Researcher: The target is a RusA family crossover junction endodeoxyribonuclease from Lactobacillales: MEIKIVIPGQPIQQERPRSRIVQAKGKAPFVSVYDSKRSKDNKAFIASCAVQVKPDVPLDCDLEVEVIFYRELLKSFSKKKTEQALAGQLRPNTKPDIDNYVKAVFDGINGIIWKDDARVVDLKTSKYYSDKPRTEVIVRTIESQQEKLF

The starting design is a 63-residue minibinder: QNIKEQAEKMMRILEEAARQGLTLDEALELARQQGLAEYMINAFRRWRKWLKDNPELAGLRQQ

Co-folded model of the target and the binder:
């Protein structure tokens, strides 16, 4: 089984969570951890993309996932660099780091496409340039090799 | 205010609106009237606009 999710727009990394000290009367203070506004809005957009292709029940089996990030071309690129970028010969090698992109995607998909990120047992991810910046997520179910013995 | 719950509710509204022959704008207004947050309505409007601008990708989710 295969599900493909397309998330339009320039990929956005997961930003560091923010924190605030919260204290209720008569209780010890605690640290409340929360997402930045940008990360929260991005999570909502990713979720809106995911629900449009979600299975009837979130997948609860071993999964193989591929995540491909397409970053927008830079206006500073020469014509030659633009051609190299579109051919996949010039790749994004600056911040944001690819693992932070993946975190944002998984945070938005978790509980919608699959039950839990822990079910992802194979992950492949890549960064490219494109004239149509987007993220593509391909989710494939893995037939279990650990069949139950009775 | 759970994002996943709002996104799922939006999909149910859009599916019912499609059965009734409503336009996307009519469906999104119905969603607003049923209490969905503006950030969720805007997320779906942005997605729909992108598909309209990229018709070669429109079939990726439907099949």
């Amino acid at each position: 089984m295969e599900i493909k999710i397309v998330i339009p727009g320039q990929p956005i990394q997961q930003e560091r969570p923010r924190s605030r000290i919260v204290q209720a009367k008569g209780k010890a203070p605690f640290v409340s951890v929360y997402d930045s506004k940008r990360s929260k809005d991005n999570k909502a957009f990713i979720a809106s993309c995911a629900v449009q292709v979600k299975p009837d029940v979130p997948l609860d089996c071993d999964l193989e996932v591929e995540v491909i990030f397409y970053r927008e071309l830079l206006k500073s690129f020469s014509k030659k660099k633009t051609e190299q970028a579109l051919a996949g010969q010039l790749r994004p090698n600056t911040k944001p780091d690819i693992d932070n992109y993946v975190k944002a995607v998984f945070d938005g998909i978790n509980g919608i496409i699959w039950k839990d990120d822990a079910r992802v047992v194979d992950l492949k991810t890549s960064k490219y340039y494109s004239d149509k910046p987007r993220t593509e997520v391909i989710v494939r179910t893995i037939e279990s090799q650990q069949e139950k013995l009775f | 205010q759970n994002i996943k719950e709002q996104a799922e509710k939006m999909m149910r509204i859009l599916e019912e609106a499609a059965r009734q022959g409503l336009t996307l704008d009519e469906a999104l207004e119905l969603a607003r009237q049923q209490g969905l947050a503006e950030y969720m309505i805007n997320a779906f409007r942005r997605w729909r606009k992108w598909l309209k601008d990229n018709p070669e990708l429109a079939g990726l989710r439907q099949q």

How does it sit?

Modeller: Binder helices 1 and 3 lie against the target helix that carries A44, F45, S48, V51 and Q52. Binder W47 and W50 reach target P8, and binder E56 forms a salt bridge with target K132. Every structure and binding outcome here is computed, not measured.

Researcher: Should K4->P in the binder count as a predicted gain in binding?

Modeller: No, predicted binding is neutral. Proline keeps the packing on target I112 but gives up the lysine's contact with target G111 and hydrogen bond to the target N110 backbone, which seem dispensable here.

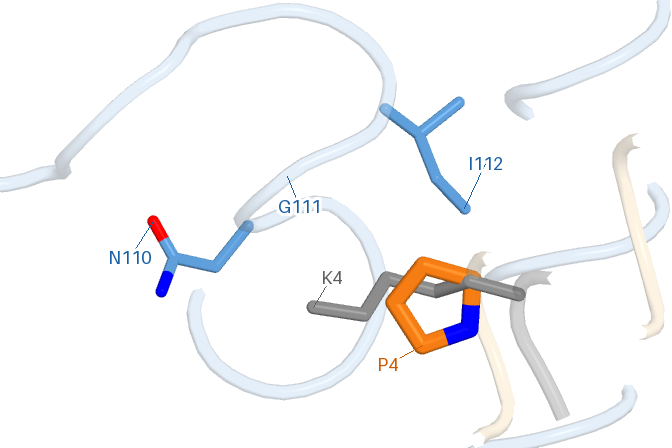
Binder K4->P near target N110, G111 and I112, with the old side chain gray, the new one orange and target residues blue. Each close-up shows one of several predicted models, with close polar atoms joined by dashes; the text follows the consensus of the predictions, so the two can differ.

Researcher: Would E8->D hurt the binder's grip?

Modeller: No, it is expected to hold steady. The glutamate only grazes target V51 and K54. Aspartate forms a salt bridge with that lysine, but competition from water may leave little net benefit.

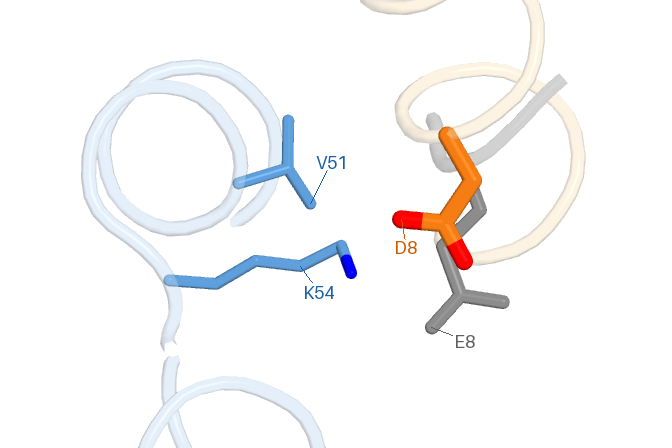
Binder E8->D beside target V51 and K54.

Researcher: True or false: A7->R + A43->M would outperform the current lead.

Modeller: False, it is predicted to underperform. Binder A7 rests on target V51, and binder A43 on target F45. The mutant has no reliable placement, and either larger side chain could be crowding the interface.

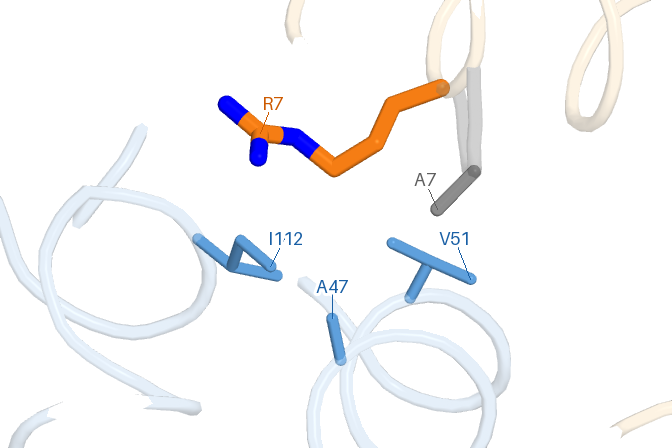
Binder A7->R overlaid on the earlier pose, near target A47, V51 and I112.

Researcher: How does predicted affinity change with A7->M + R46->N?

Modeller: It falls. The original residues touch target V51 and F45 respectively, but this mutant's pose is uncertain, and I cannot separate the two mutations.

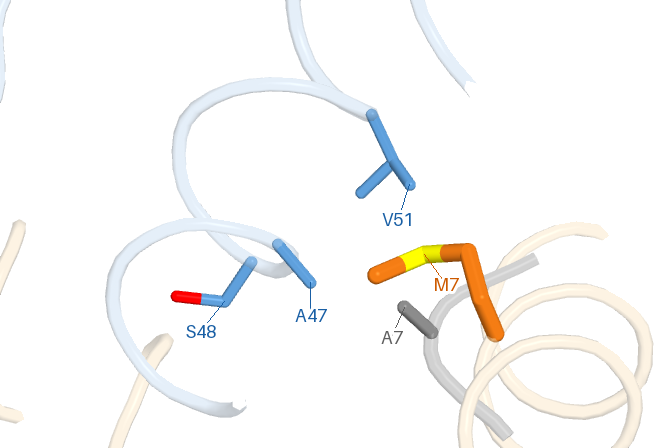
Binder A7->M overlaid on the earlier pose, near target A47, S48 and V51.

Researcher: Is R46->K a gain-of-binding mutation?

Modeller: No, it is neutral in the prediction. Lysine lies on target F45 as arginine does, suggesting that either long, positive side chain can cover the ring.

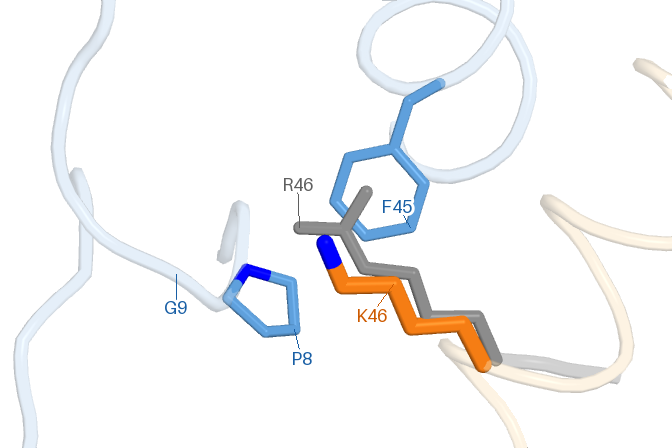
Binder R46->K with target P8, G9 and F45.

Researcher: Would A7->D loosen the grip?

Modeller: Yes, it weakens predicted binding, and no dependable pose emerges. Alanine's methyl group sits on target V51, where a carboxylate would probably shed water without finding a partner.

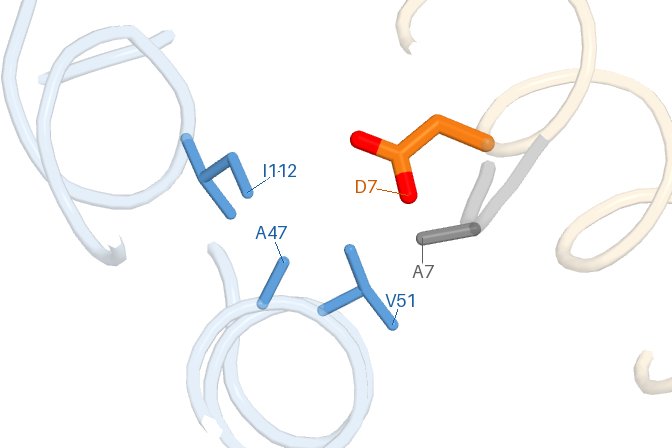
Binder A7->D overlaid on the earlier pose, near target A47, V51 and I112.

Researcher: True or false: N54->E would beat the current lead.

Modeller: False, they are predicted to tie. The hydrogen bond to target K132 becomes a salt bridge, while binder Y39 and M40 gain contact with target K40 and A44 respectively. Either polar partner seems to serve K132, so the starting design stays.

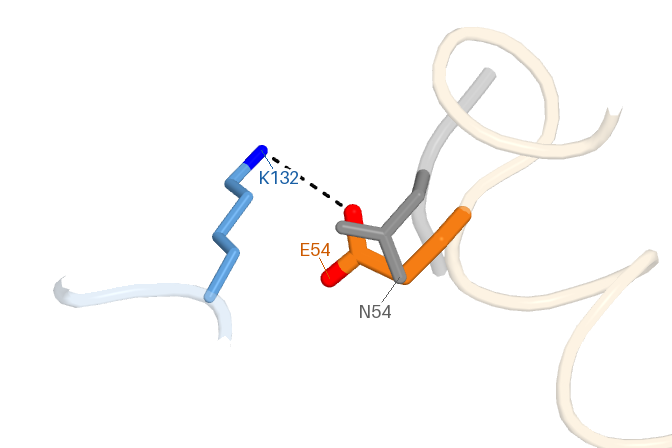
Binder N54->E beside target K132.

Researcher: Describe the change in predicted affinity from W50->T.

Modeller: It rises, and this mutant becomes the current lead. Tryptophan covers target V6 and P8, whereas threonine sits on target P8 and G9. The binder shifts: its I3 gains target A47 and its K4 meets target K54, despite their like charges, while its A43 and R46 leave target F45 and its W47 leaves target P8. Removing the large ring may allow a better overall fit.

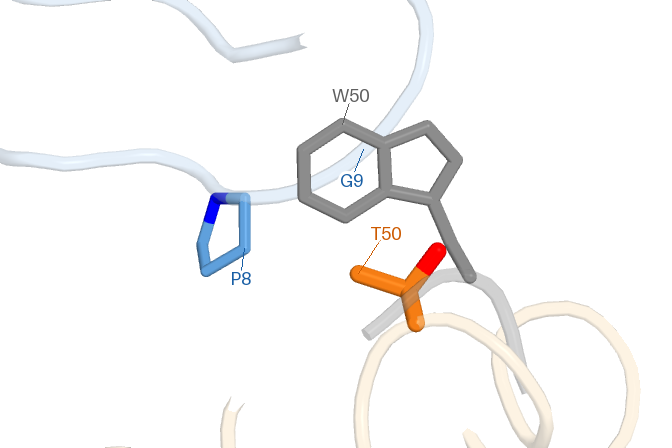
Binder W50->T near target P8 and G9, with the old binder overlaid on the new pose.

Researcher: Should Y39->K be considered a gain?

Modeller: No, it is predicted to lose a great deal of binding, with no clear pose. The tyrosine packs against target K40 and A44. Lysine removes that broad ring and may bring like charges together.

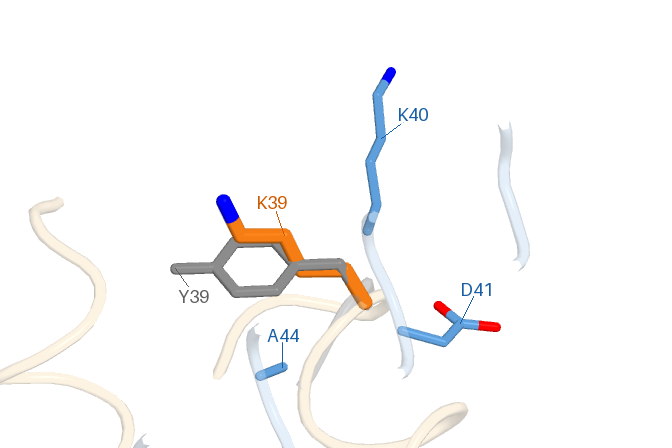
Binder Y39->K with target K40, D41 and A44.

Researcher: Would A7->S + R46->D hurt binding?

Modeller: Yes, severely, by prediction, and the placement becomes uncertain. In the current lead, binder A7 nestles among target A47, S48 and V51, and binder R46 makes a salt bridge with target D41. A polar hydroxyl at 7 or an acid facing that aspartate could be responsible.

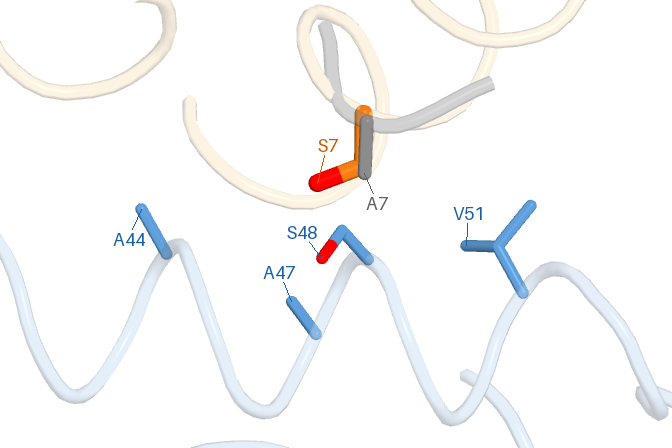
Binder A7->S with target A44, A47, S48 and V51.

Researcher: True or false: A7->F would outperform the current lead.

Modeller: False, it is predicted to do far worse and finds no convincing pose. The space against target A47, S48 and V51 probably cannot hold a ring. Together with the aspartate result, this suggests a site for something both small and nonpolar.

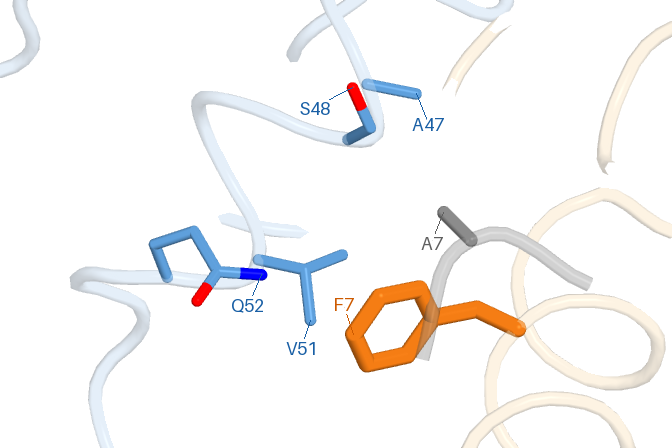
Binder A7->F with target A47, S48, V51 and Q52.

Researcher: What happens to predicted affinity with E15->R?

Modeller: It rises sharply, so the mutation is kept. The glutamate has no lasting target contact, and arginine merely brushes target Q52. Elsewhere, binder A43 gains target A44 and F45, and binder N54 trades target P8 for a hydrogen bond to target Q52, while binder M11 and R46 lose some packing. The effect may be indirect, since arginine's own contact hardly explains it.

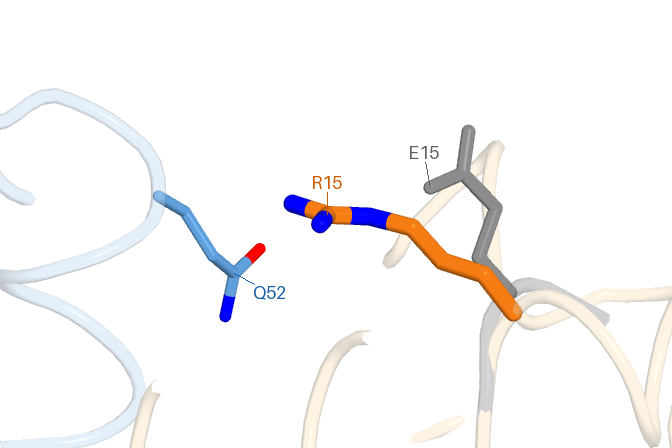
Binder E15->R beside target Q52.

Researcher: Does K4->P + M11->D gain binding?

Modeller: No, the predicted loss is large. Proline keeps target I112 but leaves target K54. Position 11 exchanges methionine on target Q52 for aspartate on hydrophobic target V51, and binder I3 and A7 lose packing. Proline's earlier neutrality casts suspicion on the aspartate, but that result comes from a different lead.

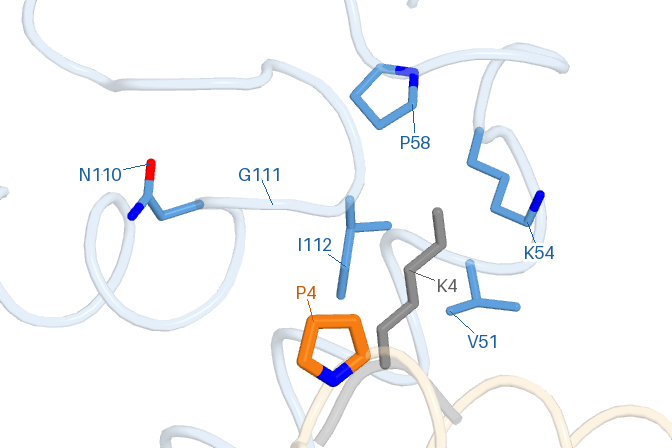
Binder K4->P with target K54, N110, G111 and I112.

Researcher: Would A7->D + Y39->D weaken the grip?

Modeller: Yes, greatly in the prediction, leaving no trustworthy pose. Acids replace both the methyl against target A47, S48 and V51 and the ring against target K40 and A44. A7->D is harmful alone in the starting design, but each mutation's share here is unknown.

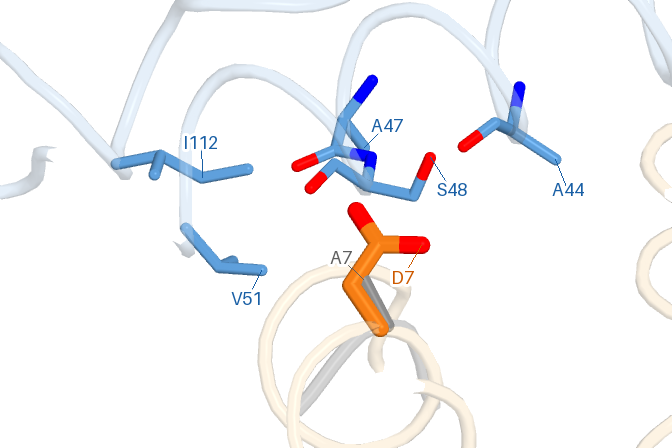
Binder A7->D overlaid on the earlier pose, near target A44, A47, S48 and V51.

Researcher: True or false: T50->W would outperform the current lead.

Modeller: False, it is predicted to underperform. Threonine touches target P8, and tryptophan adds target G9 without benefit. The contacts don't explain the drop, but both directions of this swap favor the smaller residue.

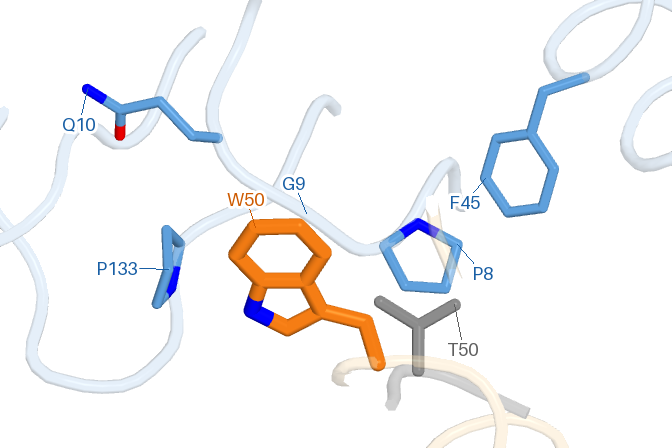
Binder T50->W with target P8, G9, Q10, F45 and P133.

Researcher: Describe the predicted effect of R61->F on affinity.

Modeller: It falls steeply. Neither residue keeps a steady hold on the target from this binder loop. Binder A43 loses target A44 and binder N54 loses its hydrogen bond to target Q52, while binder M11 gains target S48. Why the loss is so large is unclear.

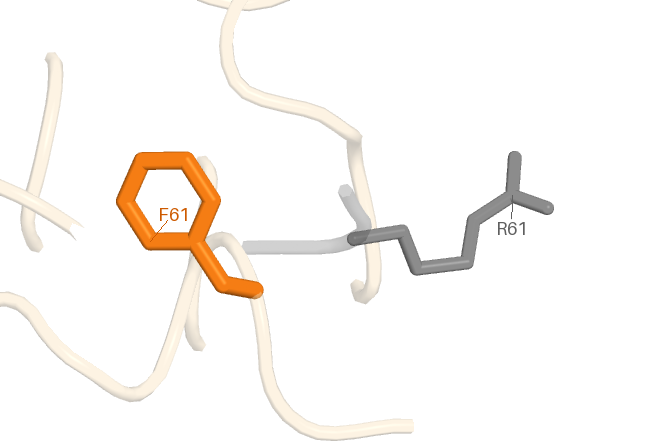
Binder R61->F, with no target residue near enough to draw.

Researcher: Should I3->H + F44->Q count as a gain?

Modeller: No, predicted binding drops heavily and the pose is unresolved. Binder I3 lies on target K43, A44 and A47, and binder F44 on target F45 and S48. Both replacements make hydrophobic contacts more polar, and either or both could matter.

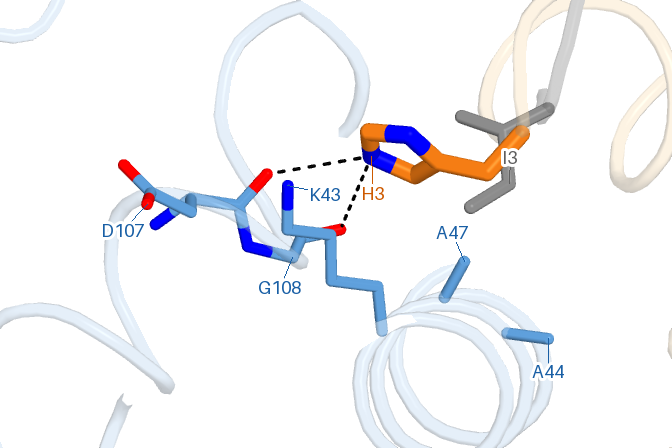
Binder I3->H with target K43, A44, A47, D107 and G108.

Researcher: Would L14->M + W47->L hurt the grip?

Modeller: No, it is predicted to improve, and both mutations carry forward. Position 14 makes no steady target contact before or after. At 47, tryptophan lies on target I12, D41, N42 and F45, whereas leucine settles among target P8, F45, C49 and Q52. As the pose shifts, binder M11 gains target V51, binder K4 hydrogen-bonds to the target G111 backbone, and binder I3 loses target A44 and A47. Leucine may fit this largely nonpolar patch better, though methionine could contribute through the fold.

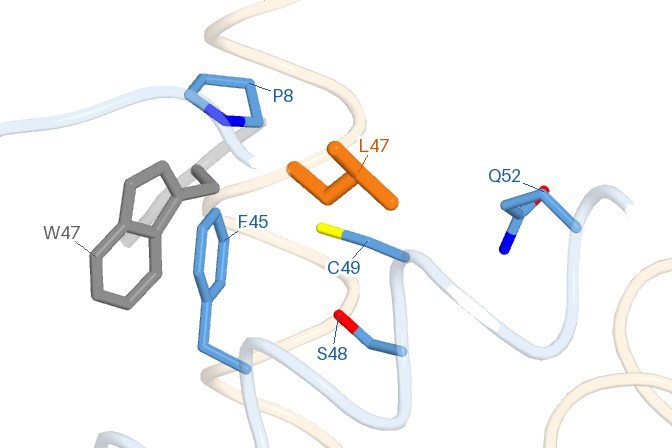
Binder W47->L near target P8, F45, S48, C49 and Q52, with the old binder overlaid on the new pose.

Researcher: True or false: E8->I would outperform the current lead.

Modeller: True, it is predicted to, and it takes the lead. Both residues pack on target K54, and isoleucine may suit that lysine's hydrocarbon stem, consistent with aspartate's salt bridge bringing no gain. Binder K4 moves from target G111 to touch target G108 and hydrogen-bond to the target D107 and N110 backbones, while binder A7 loses target V51.

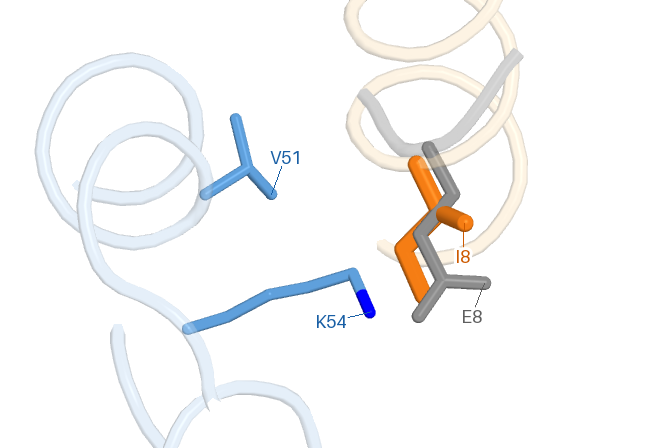
Binder E8->I beside target V51 and K54.

Researcher: Which design is best overall?

Modeller: The one carrying E8->I + L14->M + E15->R + W47->L + W50->T: QNIKEQAIKMMRIMREAARQGLTLDEALELARQQGLAEYMINAFRRLRKTLKDNPELAGLRQQ

It is predicted to bind far better than the starting design, with a confidently modelled interface.

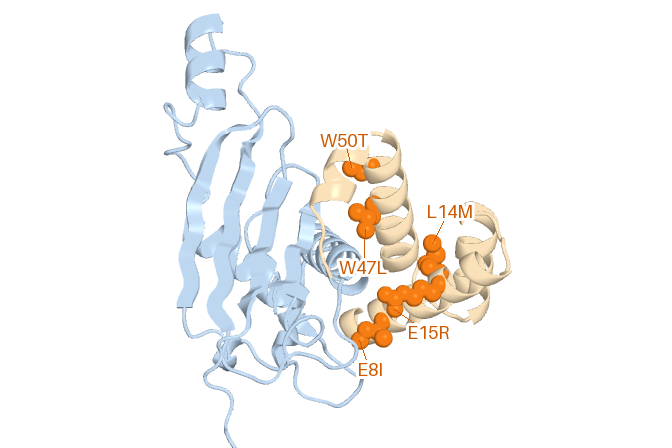
The final complex, with the target pale blue, the binder pale orange and side chains that differ from the start as orange spheres.

Researcher: What does this target want from a binder?

Modeller: The predictions favor close, mostly nonpolar packing along the target helix from K40 to Q52. The binder supplies this through alanine at 7, tyrosine at 39 and the hydrophobic I3, M11, A43 and F44, although those four change only in paired mutations. Near target P8, they favor moderate size: threonine at binder 50 and, less certainly, leucine at 47. They also favor isoleucine at binder 8 against target K54, and arginine at binder 15 and 61 for reasons the contacts leave unclear.

They argue against bulk or charge at binder 7, lysine at 39, tryptophan at 50 and phenylalanine at 61. New salt bridges to target K54 or K132 bring no predicted gain by themselves.